The target is an addiction module toxin of the RelE/StbE family from the Parcubacteria group, possibly a single domain of it: MLSVHYHKNFKKQFKRLPKNIQNKFGMKLAAFLSESYSMELNNHSLTGEWRGHRSIDITGDIRAVYKIENETNLLVAIGSHNQLYK

The starting binder is a nanobody (VHH) of 121 residues: QVQLVESGGGLVQAGGSLRLSCAASGRTFSTNLLGWFRQAPGKEREFVAVVSQKSGSMDYAHSVKGRFTISRDNAKNTVYLQMNSLKPEDTAVYYCAVLNFNGPDQFEVYWGQGTQVTVSS

Backbone model:
């Protein structure tokens, strides 16, 4: 299974999410650790200010943002589409 | 301290169905997710399906969506995987898993011994 780490910013944002969204992240994490590019995650590269980062879908609106750093996956942000992107 | 016992594997013709069961015990681990993974020969273990203990929410790997159904009997701490329209590509050892998620730094996976599913053409 893949290796993941969490940025302090991600942890702060995560704690503010409703519990049902936190649980959904856990479910998506199970899929991510098995196959990060699986289609149900809608994994894609980001541009602009998030260049070098990737996005996965947690819910219809909630996204998690990560980057690959030293062959591990660093989760850096989580939030609604509007909170993360412009 | 979590014990997982899978059953229901076997040999089946393509297009057929199987139902896997997994009994989980060990109440000292409060489980919030139960799931199924599989490992085909020469491949890494892959996610199949997961169900939330509390909400009943479900998620599936794309390759099995519409064909497999995960379900749960809360009274028996048992999770099921109904596998329909089986294909030779579904041949694998299927593992039951307890995924104990208590936040980003507290995600643990406990595995069963696995049950063989073989789909012949």
């Amino acid at each position: 299974m893949l290796s993941v780490h969490y940025h302090k910013n991600f942890k702060k944002q995560f704690k503010r999410l409703p519990k049902n969204i936190q649980n959904k992240f856990g479910m998506k994490l199970a899929a991510f650790l098995s196959e990060s590019y699986s289609m149900e995650l809608n994994n894609h590269s980001l541009t602009g200010e998030w260049r070098g980062h990737r996005s996965i879908d947690i819910t219809g609106d909630i996204r998690a943002v990560y980057k690959i750093e030293n062959e591990t996956n660093l989760l850096v942000a989580i939030g609604s589409h509007n909170q993360l992107y412009k | 301290q979590v014990q997982l016992v899978e059953s229901g594997g076997g040999l089946v013709q393509a297009g057929g169905s199987l139902r896997l069961s997994c009994a989980a015990s060990g109440r000292t681990f409060s489980t919030n997710l139960l799931g199924w993974f599989r490992q085909a020969p020469g491949k890494e273990r892959e996610f199949v399906a997961v169900v939330s203990q509390k909400s009943g929410s479900m998620d599936y790997a794309h390759s099995v969506k519409g064909r497999f159904t995960i379900s749960r009997d809360n009274a028996k701490n048992t999770v099921y995987l109904q596998m329909n329209s089986l294909k030779p590509e579904d041949t694998a050892v299927y593992y039951c898993a307890v995924l104990n998620f208590n936040g980003p730094d507290q995600f643990e996976v406990y595995w069963g011994q696995g049950t063989q599913v073989t789909v012949s053409s």

Residues are numbered sequentially along each chain, not by an antibody scheme. The site on the target combines a helical surface, including Asn23, Gly26, Met27, Leu29, Ala30 and Leu33, with a strand running from Val4 to Tyr6 and the nearby Met1, Lys11 and Phe14. The nanobody meets it with all three CDR loops and part of its framework. Every structure and binding effect here is a computed estimate, and none has been measured. Each step is compared with the current lead, which is initially the starting binder.

## Step 1: positions 58 and 59

What does M58W+D59W do in CDR2? Predicted affinity is much lower. Binder Met58 only grazes target Lys24 and Met27, while binder Asp59 forms a salt bridge with target Lys28. The tryptophans remove that charge and add considerable bulk, and the variant has no reliable docked structure. Either mutation could be responsible.

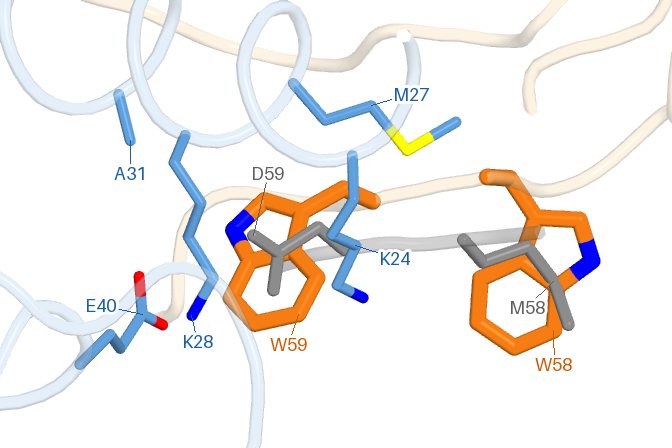
M58W+D59W near target Lys24, Met27 and Lys28, with old side chains in gray, new ones in orange and target residues in blue. Here and below, any dashes link polar atoms that lie close in one sampled model; the text counts only contacts that most of the models share.

## Step 2: positions 33 and 57

How does L33P+S57Y fare across CDR1 and CDR2? It is predicted to diminish binding sharply. In the lead, binder Leu33 rests on target Gly26 and Met27, and binder Ser57 also touches Met27. The variant cannot be placed with confidence. Proline may distort the backbone, or tyrosine may crowd the helix.

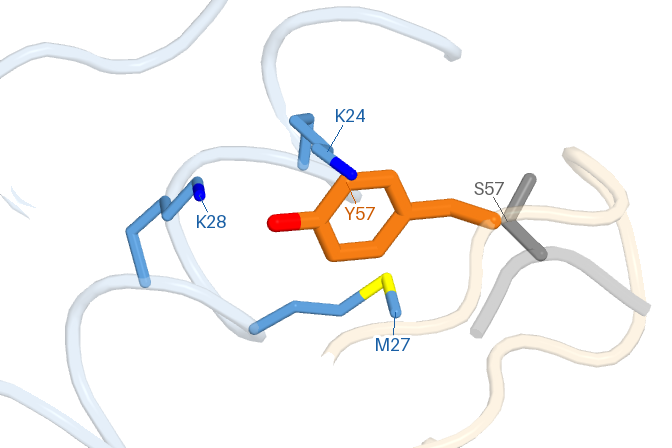
S57Y overlaid on the earlier pose, near target Lys24, Met27 and Lys28.

## Step 3: position 101

What follows from F101I in CDR3? Predicted affinity is higher, and this variant becomes the current lead. Binder Phe101 lay against target Phe14, Phe25, Gly26 and Leu29. Ile101 touches Gln22 and Phe25, and its backbone hydrogen-bonds to target Tyr6.

Elsewhere, binder Phe37 gains contact with target Leu33, binder Arg45 with target Met1, and the binder's Pro104 backbone bonds to target Lys11. Binder Asp59 loses its salt bridge, and binder His62 leaves target Met39 and Glu40. The smaller hydrophobic side chain may let CDR3 settle better against the target strand.

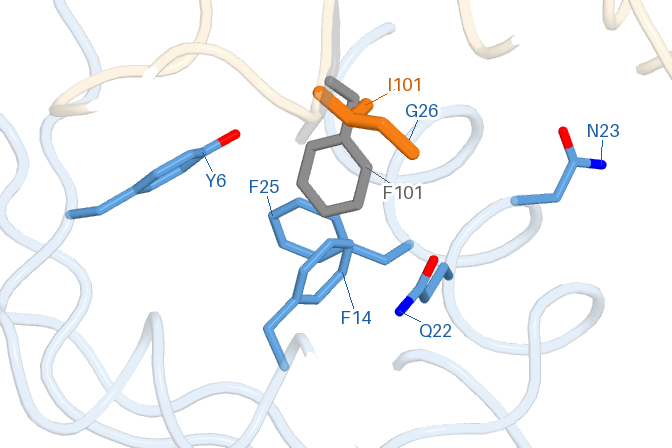
F101I with the old binder overlaid on the new pose, near target Tyr6, Phe14, Gln22 and Phe25.

## Step 4: positions 50 and 99

What happens with V50H+L99Y, in CDR2 and CDR3? The pair is predicted to diminish binding greatly. Binder His50 still touches target Met27, and binder Tyr99 extends leucine's contact with target Ala30 to Gly26 and Met27. The nanobody shifts, however, gaining some contacts while its Leu33, Phe37 and Arg45 lose their hold on target Met27, Leu33 and Met1, respectively. The larger, more polar residues may push it out of position.

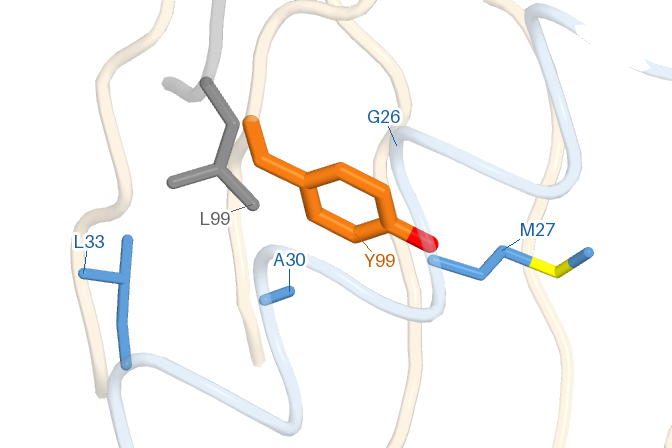
L99Y beside target Gly26, Met27, Ala30 and Leu33.

## Step 5: position 52

What is the effect of S52D in CDR2? Predicted affinity is far lower. Binder Ser52 hydrogen-bonds to target Asn23, and aspartate keeps that bond while also pressing against the same residue. The contacts do not explain the loss, though partly burying a charge could be costly.

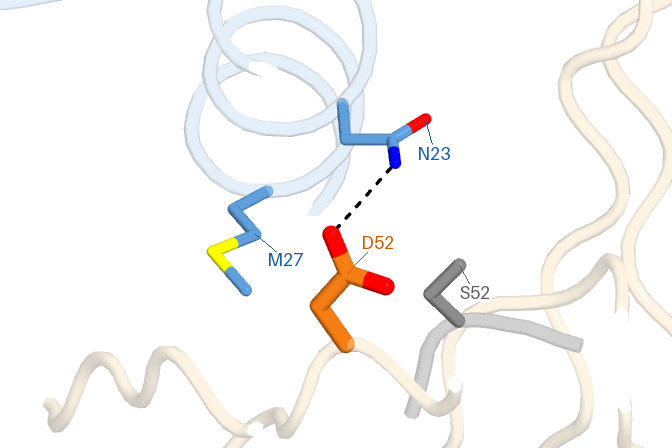
S52D beside target Asn23 and Met27.

## Step 6: position 104

How does CDR3 respond to P104W? Predicted affinity is much lower. Binder Pro104 bonds to target Lys11 through its backbone, and with tryptophan no dependable complex emerges. Proline restricts backbone shape, so it may hold the loop in a way that a large, less constrained residue cannot.

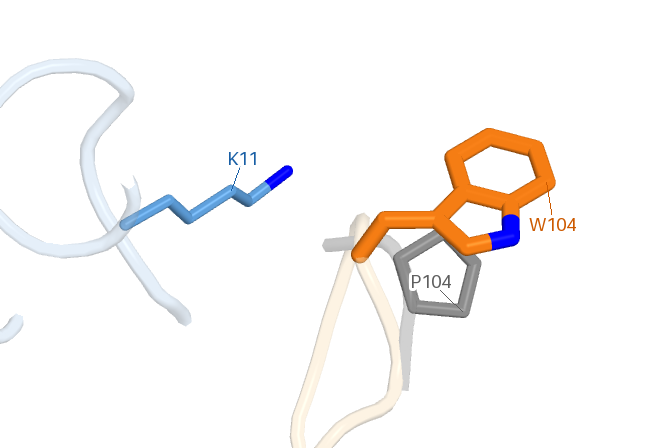
P104W near target Lys11.

## Step 7: position 101

What does I101Y do in CDR3? It is predicted to diminish binding severely. Binder Ile101 touches target Gln22 and Phe25 and bonds to Tyr6, whereas the tyrosine variant has no trustworthy placement. The starting phenylalanine did dock, so the ring alone is an unlikely cause. The added hydroxyl may be too long or too polar for this largely hydrophobic spot.

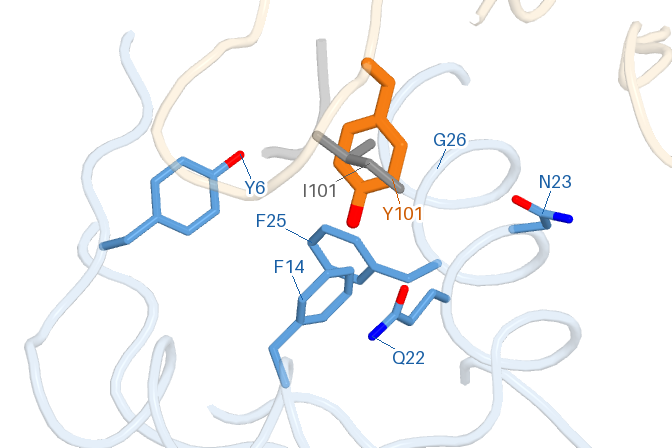
I101Y among target Tyr6, Phe14, Gln22 and Phe25.

## Step 8: positions 100 and 105

What comes of N100L+D105Y in CDR3? Predicted affinity is far lower. Binder Asn100 just brushes target Tyr6, while binder Asp105 pairs backbone to backbone with Tyr6 and forms a salt bridge with target Lys11. The variant's docking is uncertain. Tyrosine cannot supply that charge, but the effects of the two mutations cannot be separated.

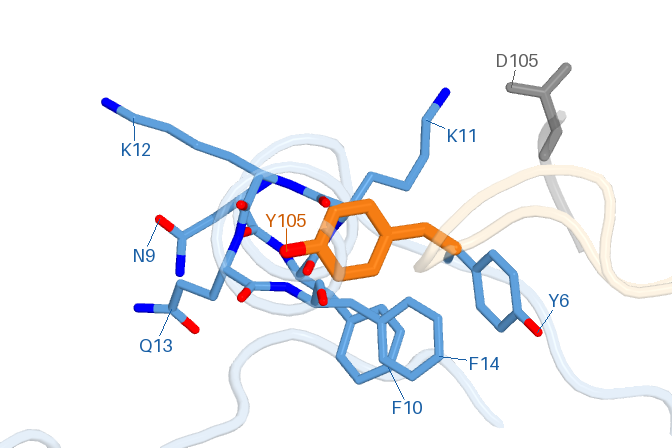
D105Y overlaid on the earlier pose, near target Tyr6, Phe10, Lys11 and Phe14.

## Step 9: positions 33 and 107

How does L33S+F107V fare, in CDR1 and CDR3? The pair is predicted to diminish binding greatly. In the lead, binder Leu33 covers target Gly26 and Met27. Binder Phe107 nestles among target Val4, Tyr6, Leu29 and Leu33, pairing its backbone with that of Val4. Shrinking both side chains probably leaves too little hydrophobic contact, and no convincing complex is found.

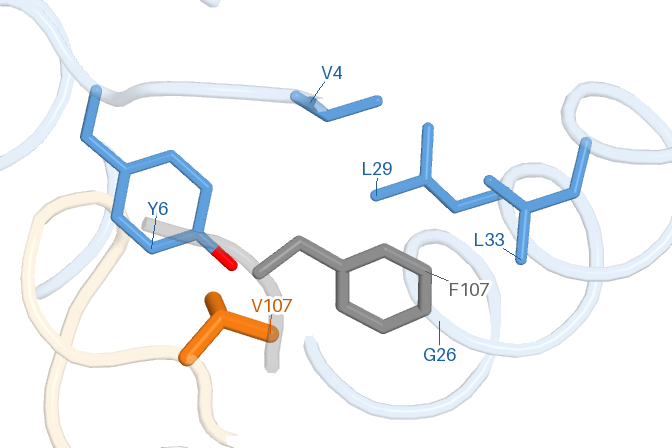
F107V overlaid on the earlier pose, near target Val4, Tyr6, Leu29 and Leu33.

## Step 10: position 107

What does F107L do in CDR3? It is predicted to boost binding, and it joins F101I in the current lead. Binder Leu107 gives up the ring's contact with target Tyr6 but keeps Val4, Leu29, Leu33 and the backbone pairing. Leucine may simply fit this aliphatic patch more comfortably.

Binder Ser55 gains a hydrogen bond to target Asn23, and binder Ile101 trades target Gln22 for Gly26. Binder Ser57 leaves target Met27, and the salt bridge from binder Asp105 to target Lys11 lapses.

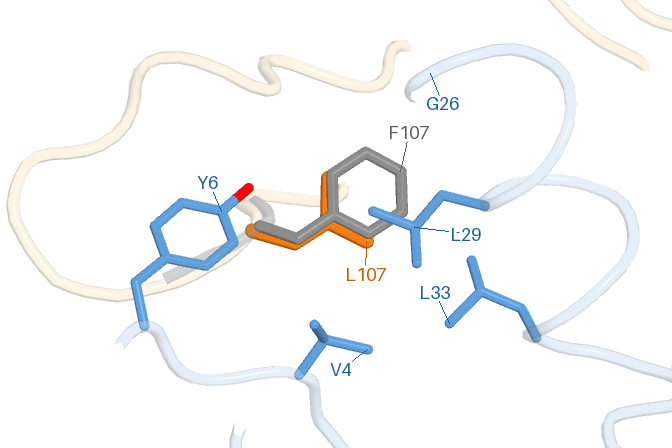
F107L among target Val4, Tyr6, Leu29 and Leu33.

## Step 11: position 107

What happens with L107S at the same position? Predicted affinity is much lower. Binder Leu107 fills the space between target Val4, Leu29 and Leu33, and the serine variant has no credible docked arrangement. Serine could still make backbone bonds, which suggests that the hydrophobic filling is needed too.

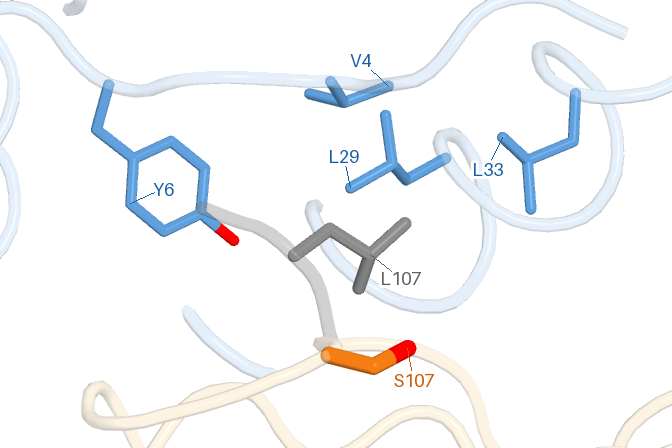
L107S overlaid on the earlier pose, near target Val4, Leu29 and Leu33.

## Step 12: position 105

What follows from D105A in CDR3? This mutation is predicted to diminish binding sharply. Binder Asp105 pairs its backbone with target Tyr6, whereas alanine merely rests against that residue. The current lead already lacks the salt bridge to target Lys11, so the lost pairing is the likelier cause. Aspartate may help hold the loop in the shape that pairing requires.

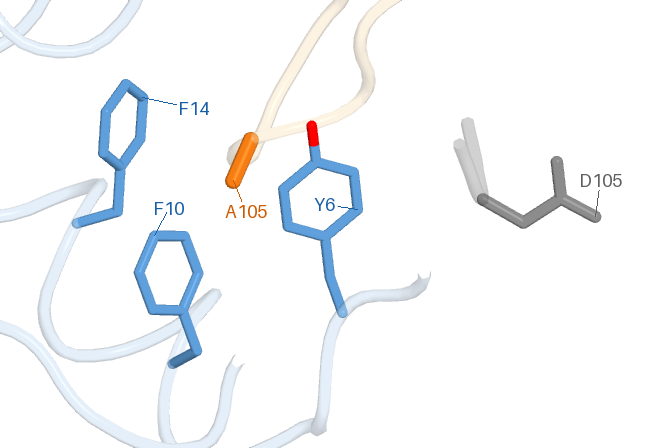
D105A with the old binder overlaid on the new pose, near target Tyr6, Phe10 and Phe14.

## Step 13: position 33

How does CDR1 respond to L33I? Predicted affinity is essentially unchanged, and the current lead stays. Binder Ile33 covers target Gly26 and Met27 just as leucine does, as might be expected of a similar size and hydrophobicity. The salt bridge from binder Asp105 to target Lys11 reappears without an evident benefit.

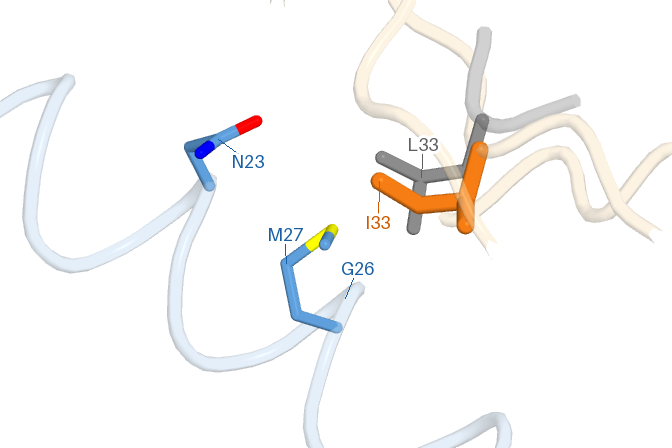
L33I beside target Asn23, Gly26 and Met27.

## Step 14: positions 105 and 106

What is the effect of D105L+Q106H in CDR3? Predicted affinity is far lower. Both original residues lie along the target strand, with binder Asp105 bonded to Tyr6 and binder Gln106 resting on His5. The variant cannot be docked reliably. Given the alanine result, losing aspartate may be enough, though histidine could contribute.

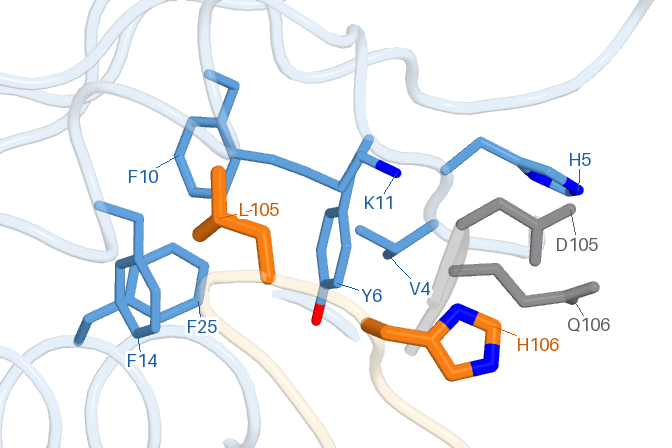
D105L+Q106H overlaid on the earlier pose, near target Val4, His5, Tyr6 and Lys11.

## Step 15: positions 33 and 54

What comes of L33F+K54S, in CDR1 and CDR2? The pair is predicted to boost binding, and both mutations enter the current lead. Binder Phe33 keeps leucine's contacts with target Gly26 and Met27 and also reaches Asn23. Binder Lys54 had no consistent partner, while Ser54 lightly touches target Asn23. Binder Ile101 gains target Phe14, and binder Asp105 regains its salt bridge to target Lys11.

A flat ring plausibly suits the helix surface exposed at glycine, and dropping a lysine may help near a lysine-rich target. Neither mutation is tested alone, so the credit belongs to the pair.

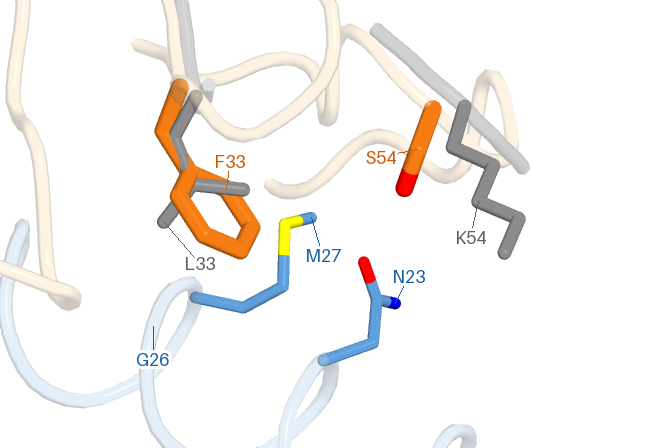
L33F+K54S beside target Asn23, Gly26 and Met27.

## Step 16: position 50

What does V50F do in CDR2? Predicted affinity is much lower. Binder Val50 sits against target Met27 and Ala30, and with phenylalanine the binder's placement becomes unreliable. Histidine here was also part of a poor variant, so there may be no room for a ring.

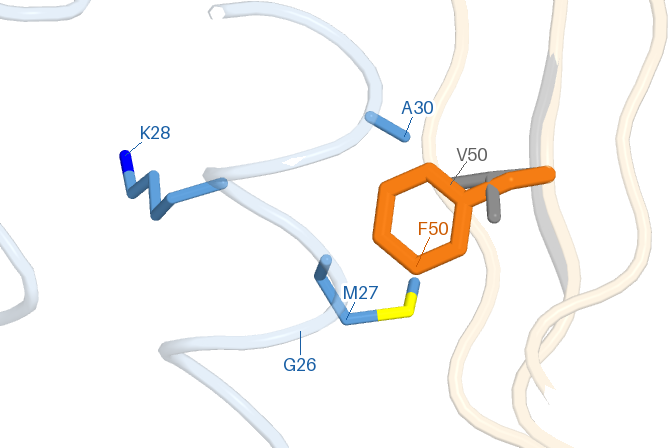
V50F overlaid on the earlier pose, near target Gly26, Met27 and Ala30.

## Step 17: position 107

How does L107Y fare in CDR3? It is predicted to diminish binding greatly. Binder Tyr107 keeps the backbone pairing and the contacts with target Val4, Leu29 and Leu33. Binder Ser57 regains target Met27, but binder Phe37, Arg45 and Pro104 lose target Leu33, Met1 and Lys11, respectively. Since phenylalanine was tolerated earlier, the extra hydroxyl may be what unsettles the fit.

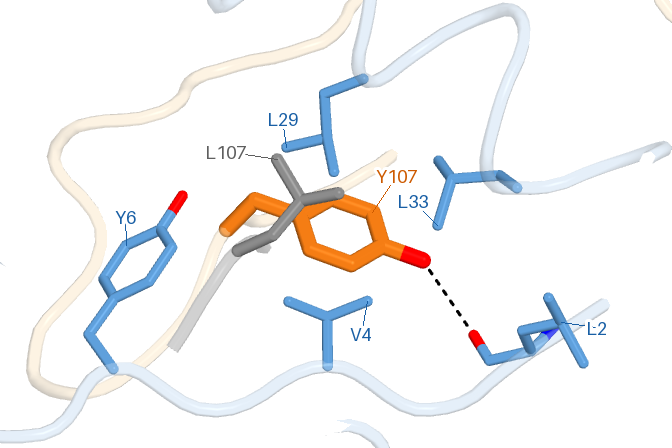
L107Y among target Leu2, Val4, Leu29 and Leu33.

## What this target wants

The best design carries L33F+K54S+F101I+F107L, and its predicted affinity is far higher than that of the starting binder, with a confidently modelled interface.

Its sequence is: QVQLVESGGGLVQAGGSLRLSCAASGRTFSTNFLGWFRQAPGKEREFVAVVSQSSGSMDYAHSVKGRFTISRDNAKNTVYLQMNSLKPEDTAVYYCAVLNINGPDQLEVYWGQGTQVTVSS

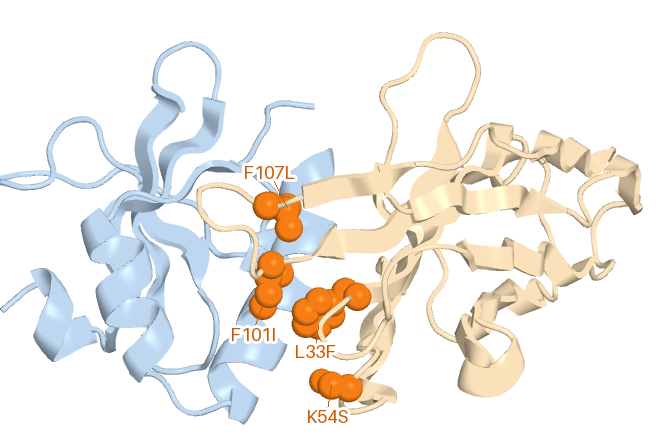
The final complex, with the target in pale blue, the binder in pale orange and side chains that differ from the start as orange spheres.

The predictions favor a CDR3 that lies along the target strand, with binder Asp105 and Leu107 pairing their backbones with target Tyr6 and Val4 and binder Gln106 resting on His5. They prefer medium aliphatic side chains on either side: isoleucine at 101, by target Phe14 and Gly26, and leucine at 107, by target Val4, Leu29 and Leu33. Binder Pro104 and Asp105, which both engage target Lys11, are best kept.

Over the target helix, the favored binder has a sizeable hydrophobic residue at 33 (phenylalanine, accompanied by Ser54), a compact valine at 50 and leucine at 99. Its small, neutral serines at 52 and 55 hydrogen-bond to target Asn23. Framework residues Phe37, Arg45 and Trp111 surround target Met1, while binder Phe47 lies on target Ala30 and Ala31, although these positions are never varied.

The predictions argue against tyrosine at binder position 101 or 107, serine at 107, phenylalanine at 50, aspartate at 52, tryptophan at 104 and alanine at 105. Overall, they favor side chains that fit closely while preserving the backbone pairing, and extra contacts alone do not ensure higher predicted affinity.